Q: A tryptophan stands out at this largely helical site on TsaB, a protein involved in tRNA modification.

The target is: MTALILDTSQNISLLGLAEGKQLVKSLFLEGRSTSLLPALKDFCDLKNLLYIAVGTGPGSWMGVRTAATVAKTLSFALEIPLIEFASPLAFLPTQEGSFTIVGDAKMGQLYVLTGETKEGKVQNLSSPTLIAPEQFNSTSDFLCDLRKDPMPNFHWVCTYAHEQFIQGNTIDANALKLSYLR

The starting minibinder is: MKKEKKEKLKEIYKAFEKGDKPLSKDDIRYLVGLFDDDDDDDDDEEFEEILNNEELREKIFEDYSELVKIARK

Modelled complex:
């Protein structure tokens, strides 16, 4: 089961190729659609894809739209489904535990997601919520701060997307929705 | 007046196959799902720089057209 993973929620474009739950290769690019589109031609055999996992944010407004546009185009052209994932999942460490992910929501606010990685799965992932910086407090095993040059890691995205695909929790290109905090 | 999502995508992909036109502002908004939100408070300036650059729109259109041709072969 071959899948393409796309996320452009931060200032870099992230490409992943998965076989089942396993990441086969990845490519991290500076720039957006002018770099991402040419790279896709050489990145994988598009005709072998069974689904596309796309990060829906939160993140850079322009960035999130880039991945969405590419994913919708390929999904329609290849006639394969999409799987949405919360973009912050692409920045979790492989080590299991409870996590808090925080990012810049602009206008002096933060967005926060919480959850846990346990027994090889992402569990209890919250929706993004807004919080004032003065009120932010984390008690999780890991704090993943997207404002501080986060390290990309598709391990949990591969696991999440595979589980969603096996359960039939897919959408078509028309149903893709982005996470808007503002 | 809104178009059916399915009809809009077909129009965009027909244009890719023919090479007729660069992506319009509405085409891009539709591809990212912005026109389906009732309370769209930021469909304004952040991507309009791309939309106001004809050379960039043409390159994006050409790159998408090539991807569609590869995908449909």
């Amino acid at each position: 089961m071959t899948a393409l993973i796309l996320d452009t929620s931060q200032n870099i474009s992230l490409l992943g190729l998965a076989e089942g739950k396993q990441l086969v290769k990845s490519l991290f690019l500076e720039g957006r659609s002018t770099s991402l589109l040419p790279a896709l031609k050489d990145f994988c055999d598009l005709k072998n894809l069974l689904y596309i996992a796309v990060g829906t944010g939160p993140g850079s407004w322009m960035g999130v739209r880039t991945a969405a546009t590419v994913a919708k185009t390929l999904s329609f052209a290849l006639e394969i489904p999409l799987i949405e994932f919360a973009s912050p999942l692409a920045f979790l460490p492989t080590q299991e535990g409870s996590f808090t992910i925080v990012g810049d929501a602009k206008m002096g606010q933060l967005y926060v997601l919480t959850g846990e990685t346990k027994e090889g799965k992402v569990q209890n992932l919250s929706s993004p919520t807004l919080i004032a910086p003065e009120q932010f407090n984390s008690t999780s095993d890991f704090l993943c701060d997207l404002r501080k040059d986060p390290m990309p890691n598709f391990h949990w995205v591969c696991t999440y997307a595979h589980e969603q695909f096996i359960q039939g929790n897919t959408i078509d290109a028309n149903a893709l929705k982005l996470s808007y905090l503002r | 007046m809104k178009k059916e999502k399915k009809e809009k995508l077909k129009e965009i992909y027909k244009a890719f196959e023919k090479g007729d036109k660069p992506l319009s502002k509405d085409d891009i908004r539709y591809l990212v799902g912005l026109f389906d939100d009732d309370d769209d408070d930021d469909d304004d300036e952040e991507f309009e720089e791309i939309l106001n650059n004809e050379e960039l729109r043409e390159k994006i259109f050409e790159d998408y057209s090539e991807l569609v041709k590869i995908a449909r072969k």

How do they meet?

A: Every structure and binding effect here is computed rather than measured. The binder's second helix and the loop after it lie against target Trp61, Arg65 and Thr69. Its third helix meets target Met62, its first meets Thr73 and Phe76, and its fourth runs from Leu37 to Leu78. Each step mutates the binder and is compared with the template, the best design so far.

Q: How do Phe47Leu and Ile50Leu alter the interaction?

A: They leave it essentially unaltered in the prediction. Both sit in helix 3, originally against target Met62. Leu47 keeps that contact while Leu50 loses it, so the contact from position 50 seems dispensable.

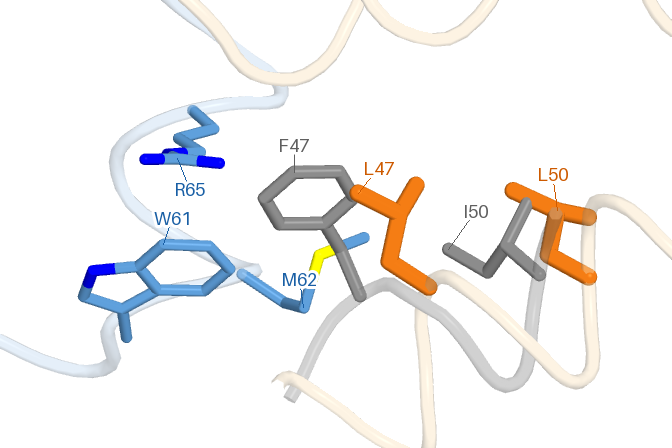
Phe47Leu and Ile50Leu, with old side chains gray, new ones orange, and target Trp61, Met62 and Arg65 blue. In every panel, a dashed line is a polar contact in that particular model; the discussion ignores those that don't recur across predictions.

Q: How does binding shift with Val32Gln and Glu46Ile?

A: Predicted binding shifts sharply downward. Val32 in helix 2 rests against target Arg65 and Thr69, and Glu46 in helix 3 against Met62. The variant has no reliable placement, so its contacts are unknown and neither mutation can be singled out.

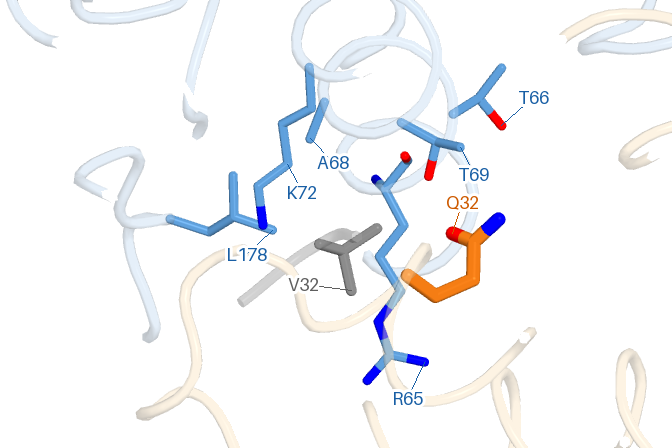
Val32Gln laid onto the template's pose, near target Arg65, Thr69 and Lys72.

Q: Would Lys14Glu bind better or worse than the template?

A: About the same, by prediction. Neither side chain at this helix 1 position holds a lasting target contact, which probably explains why reversing the charge matters little.

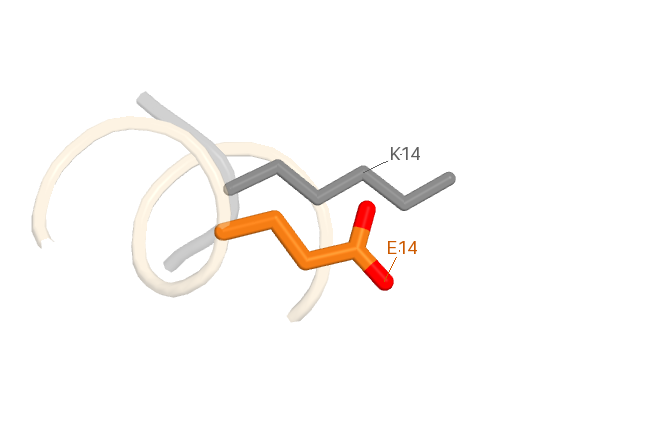
Lys14Glu, with no target residue close enough to draw.

Q: Would Phe16Tyr and Asp42Val disrupt binding?

A: No, modelled binding looks undisturbed. Position 16 in helix 1 loses its faint touch on target Thr73. In the loop, position 42 exchanges a brush with target Arg182 for nonpolar contact with Trp61, without net benefit.

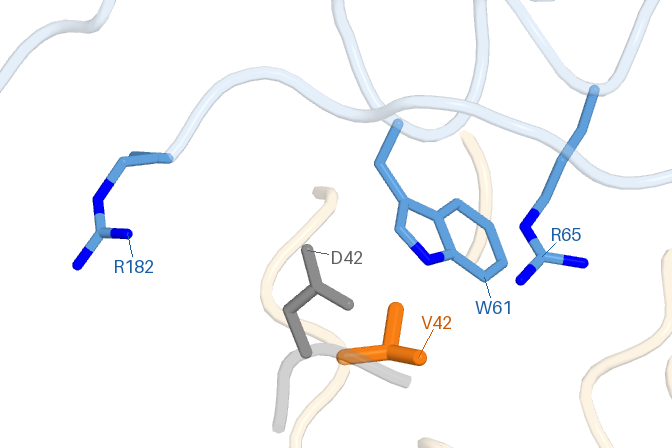
Asp42Val beside target Trp61, Arg65 and Arg182.

Q: Do Tyr30Ile and Leu67Arg leave the target bound more firmly?

A: No, far less firmly, as predicted, and the binding pose becomes uncertain. Tyr30 in helix 2 has no regular target partner, whereas Leu67 in helix 4 nestles against target Leu37 and Leu40. Putting a charge into that greasy patch is the likelier cause, though it is not isolated.

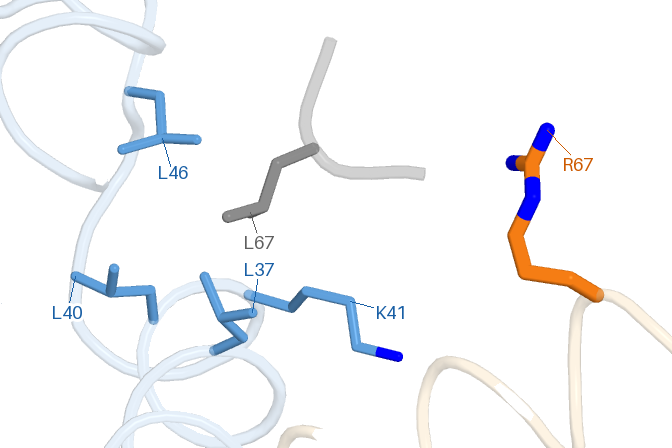
Leu67Arg laid onto the template's pose, among target Leu37, Leu40, Lys41 and Leu46.

Q: What do Val32His and Val68Gln do to the interaction?

A: The predicted interaction is diminished. The valines meet target Arg65 and Thr69 from helix 2, and Ala77 from helix 4. More polar replacements may suit these spots poorly, but no trustworthy pose emerges to show which matters.

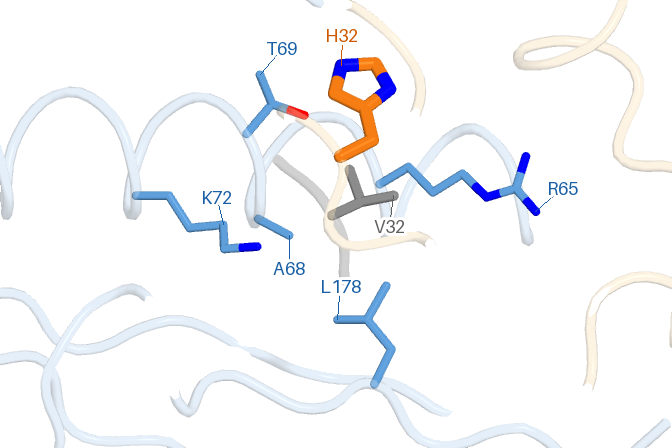
Val32His laid onto the template's pose, near target Arg65, Thr69 and Lys72.

Q: Does binding shift with Val32Tyr?

A: It shifts strongly upward in the prediction, and this becomes the template. Tyr32 keeps valine's contacts with target Arg65 and Thr69, reaches Met62 and hydrogen-bonds to Ser33. Its backbone also bonds to Arg65, while the backbones of binder Leu31 and Gly33 bond to target Thr69 and Arg65 respectively. The large ring plausibly fills space that valine leaves empty and seats helix 2 better.

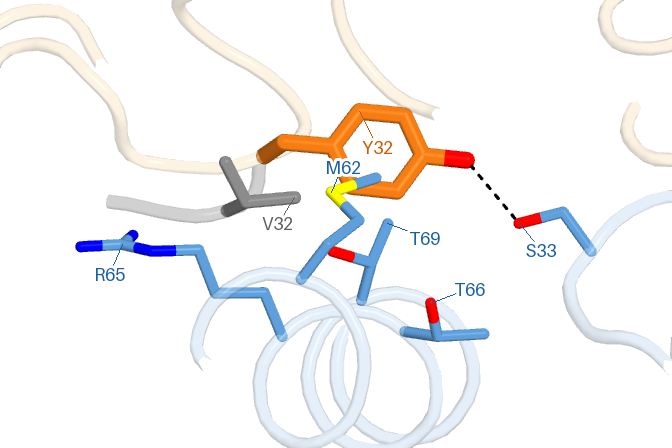
Val32Tyr, with the old binder laid onto the new pose, beside target Ser33, Met62, Arg65 and Thr69.

Q: Are Tyr13His and Leu56Phe better or worse than this template?

A: Worse, by prediction. His13 in helix 1 still meets target Thr73 and Phe76, while position 56 in helix 4 loses a marginal contact with Thr34. The bond from binder Gly33 to target Arg65 also goes. Histidine's smaller, more polar ring may cover the patch less well, but either mutation could be responsible.

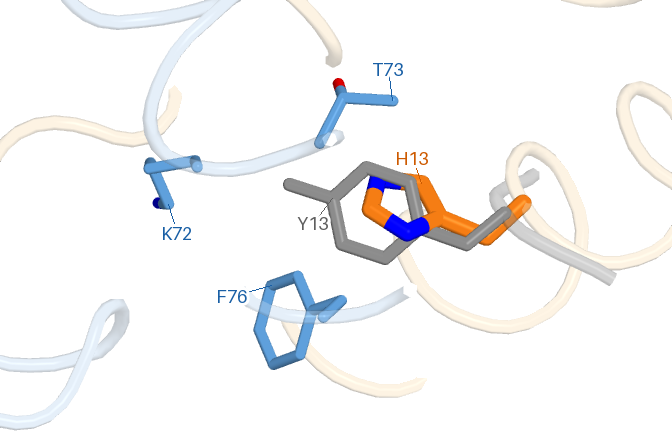
Tyr13His beside target Lys72, Thr73 and Phe76.

Q: Is binding disrupted by Lys6Glu and Asp41Ala?

A: No, predicted binding looks undisturbed. Position 6 in helix 1 touches target Asn174 with either charge, and loop position 41 goes from no lasting contact to grazing Trp61. Binder Tyr32 loses its bond to target Ser33, suggesting that bond is not essential.

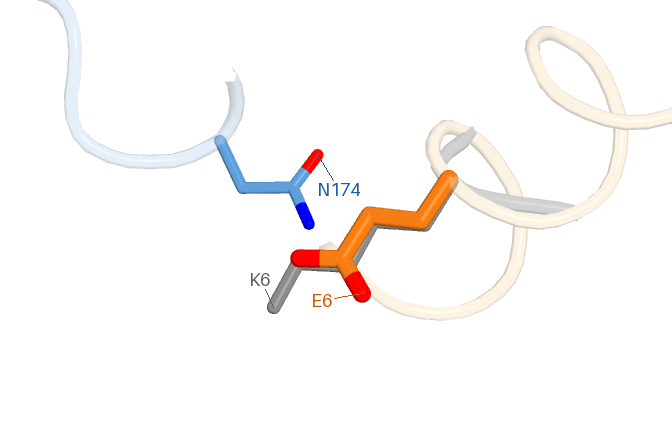
Lys6Glu beside target Asn174.

Q: Does Asp63Glu hold the target more firmly?

A: No, about as firmly in the model. Both acids at this helix 4 position lie against target Leu37 and Pro38 and form a salt bridge with Lys41, so the extra length appears tolerated.

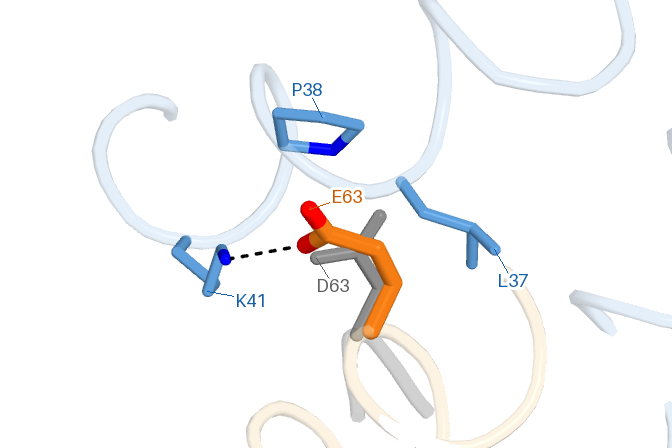
Asp63Glu beside target Leu37, Pro38 and Lys41.

Q: How do Leu31Thr and Glu66Asp change the interaction?

A: The computed interaction is diminished. Asp66 in helix 4 preserves the salt bridge to target Lys41. Thr31 in helix 2 keeps the backbone bond to target Thr69 but loses leucine's snug contact with it. That lost nonpolar surface is the likelier cause, although the mutations come together.

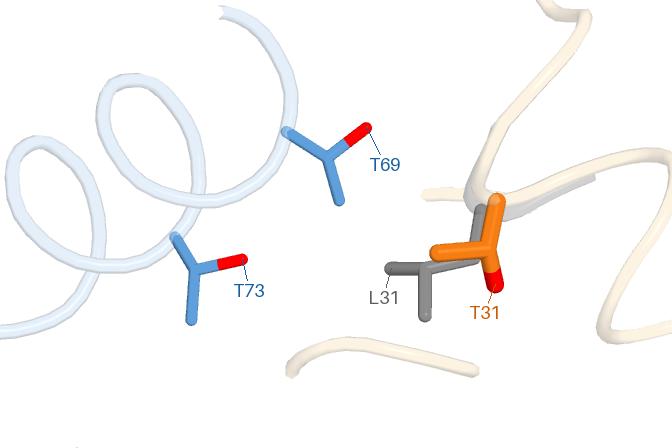
Leu31Thr beside target Thr69 and Thr73.

Q: Which way does binding shift with Leu34Val and Lys73Gln?

A: Upward, by prediction, so both join Tyr32 in the template. Loop residue 34 still touches target Trp61, and the binder's terminal residue still bonds through its backbone to target Lys47. Elsewhere, binder Glu46 replaces Tyr32 in bonding to target Ser33, and binder Glu49 takes over Glu46's salt bridge to target Arg32. This rearrangement may help, but the mutated residues' own contacts do not explain the gain.

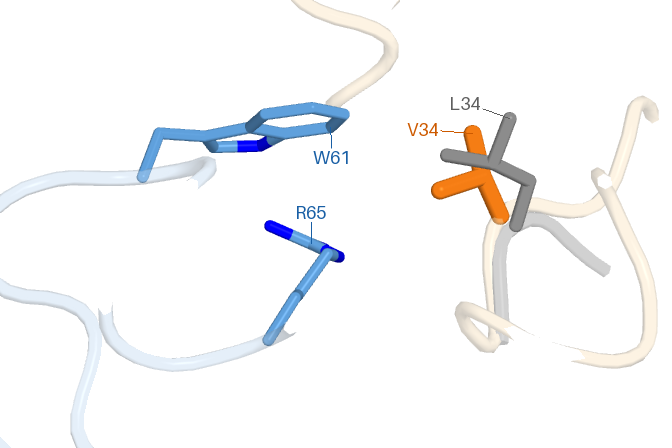
Leu34Val beside target Trp61 and Arg65.

Q: Would Asp41Ala with Glu58Gln bind better or worse?

A: Neither, the prediction is about the same. Ala41 in the loop gains contact with target Trp61 as binder Val34 loses it, perhaps an even trade. Position 58 in helix 4 has no regular target contact either way.

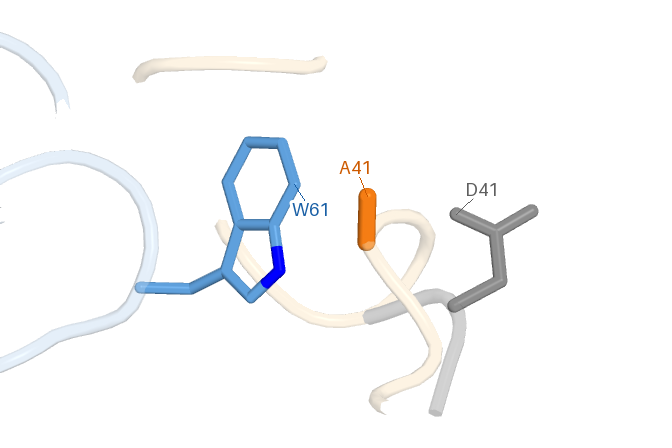
Asp41Ala beside target Trp61.

Q: Would Tyr13Leu and Asp63Gly disrupt binding?

A: Yes, predicted binding suffers. Leu13 keeps target Phe76 but trades Thr73 for Ala77. Gly63 gives up the salt bridge to target Lys41 and the contact with Pro38, only grazing Leu37. Glycine also tends to destabilize helices, so both mutations are plausible causes.

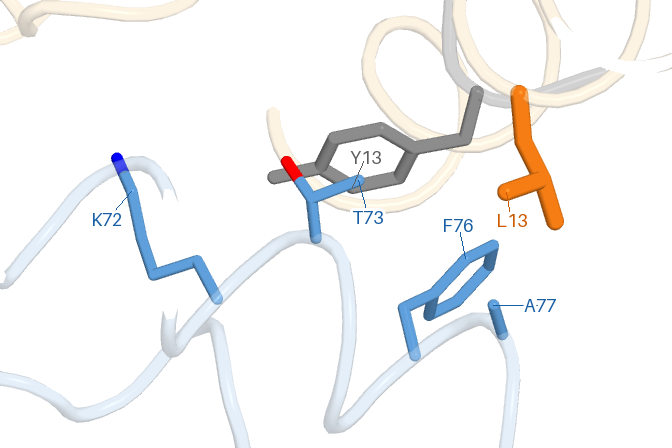
Tyr13Leu beside target Thr73, Phe76 and Ala77.

Q: Is the target held more firmly with Lys6Glu and Asp40Glu?

A: No, about as firmly, as modelled. Glu6 adds a hydrogen bond to target Asn174, while loop position 40 loses faint contacts with Trp61 and Arg182. These polar changes probably count for little because water competes for them.

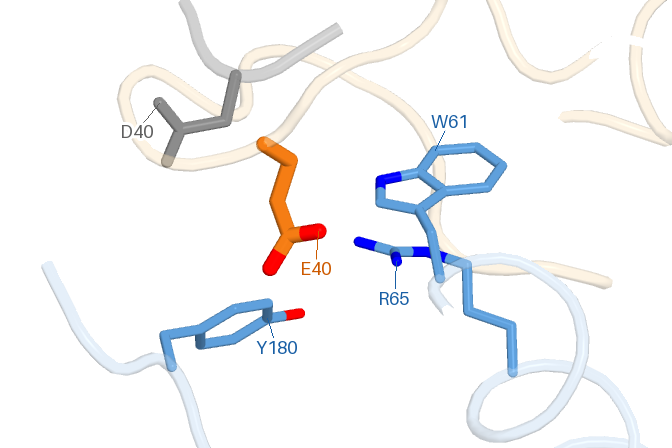
Asp40Glu near target Trp61, Arg65 and Tyr180.

Q: How do Tyr13His and Phe16Tyr together affect the interaction?

A: The predicted interaction is greatly diminished. His13 retains target Thr73 and Phe76 and adds Ala77, but Tyr16 only skims Thr73, which Phe16 rests against in this template. Making both helix 1 rings more polar may weaken their fit, though the contacts hardly explain so large a drop.

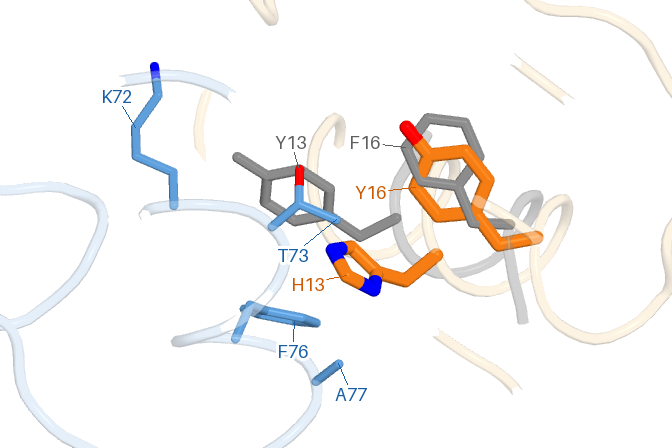
Tyr13His and Phe16Tyr beside target Lys72, Thr73, Phe76 and Ala77.

Q: How does binding shift with Tyr13Ile and Ile70Leu?

A: Downward, in the prediction. Ile13 still meets target Thr73 and Phe76, and Leu70 in helix 4 settles against Lys41, which isoleucine only brushes. Binder Arg72 loses its salt bridge to target Glu79, and binder Glu46 its bond to the backbone of target Ser33. Tyrosine's broad ring may fit best at position 13, but it is never replaced alone.

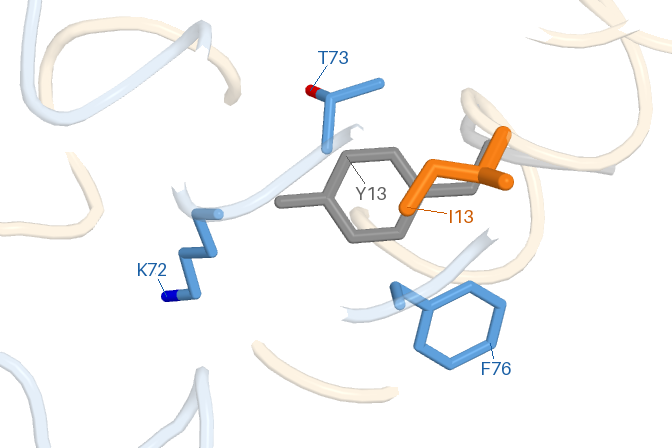
Tyr13Ile beside target Lys72, Thr73 and Phe76.

Q: Which design is best overall?

A: The one carrying Val32Tyr, Leu34Val and Lys73Gln, with a confidently modelled interface and far better predicted binding than the start.

Its sequence is: MKKEKKEKLKEIYKAFEKGDKPLSKDDIRYLYGVFDDDDDDDDDEEFEEILNNEELREKIFEDYSELVKIARQ

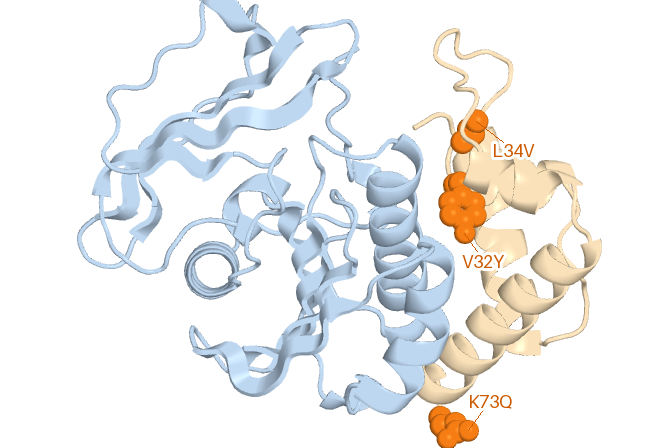
The final complex, with the target pale blue, the binder pale orange and side chains that differ from the start as orange spheres.

Q: What does this target want from a binder?

A: Most clearly, the predictions favor tyrosine at binder position 32, spanning target Met62, Arg65 and Thr69. They also favor nonpolar surface around it: Leu31 on target Thr69, Tyr13 and Phe16 at the Thr73 and Phe76 patch, and Leu67 among target Leu40, Leu46 and Leu74. Binder Tyr64 also lies across target Leu37, Val70 and Thr73, though it is never varied. Val34, against target Trp61, and Gln73 are favored as a pair.

Acids at binder positions 63 and 66 complement target Lys41, with either length serving at 63, while Glu46 and Glu49 engage target Ser33 and Arg32. Binder positions 6, 14, 40, 41 and 58 look tolerant.

The predictions discourage replacing Tyr13, putting glutamine or histidine at 32, threonine at 31, arginine at 67 or glycine at 63, although each of these warnings rests on paired mutations.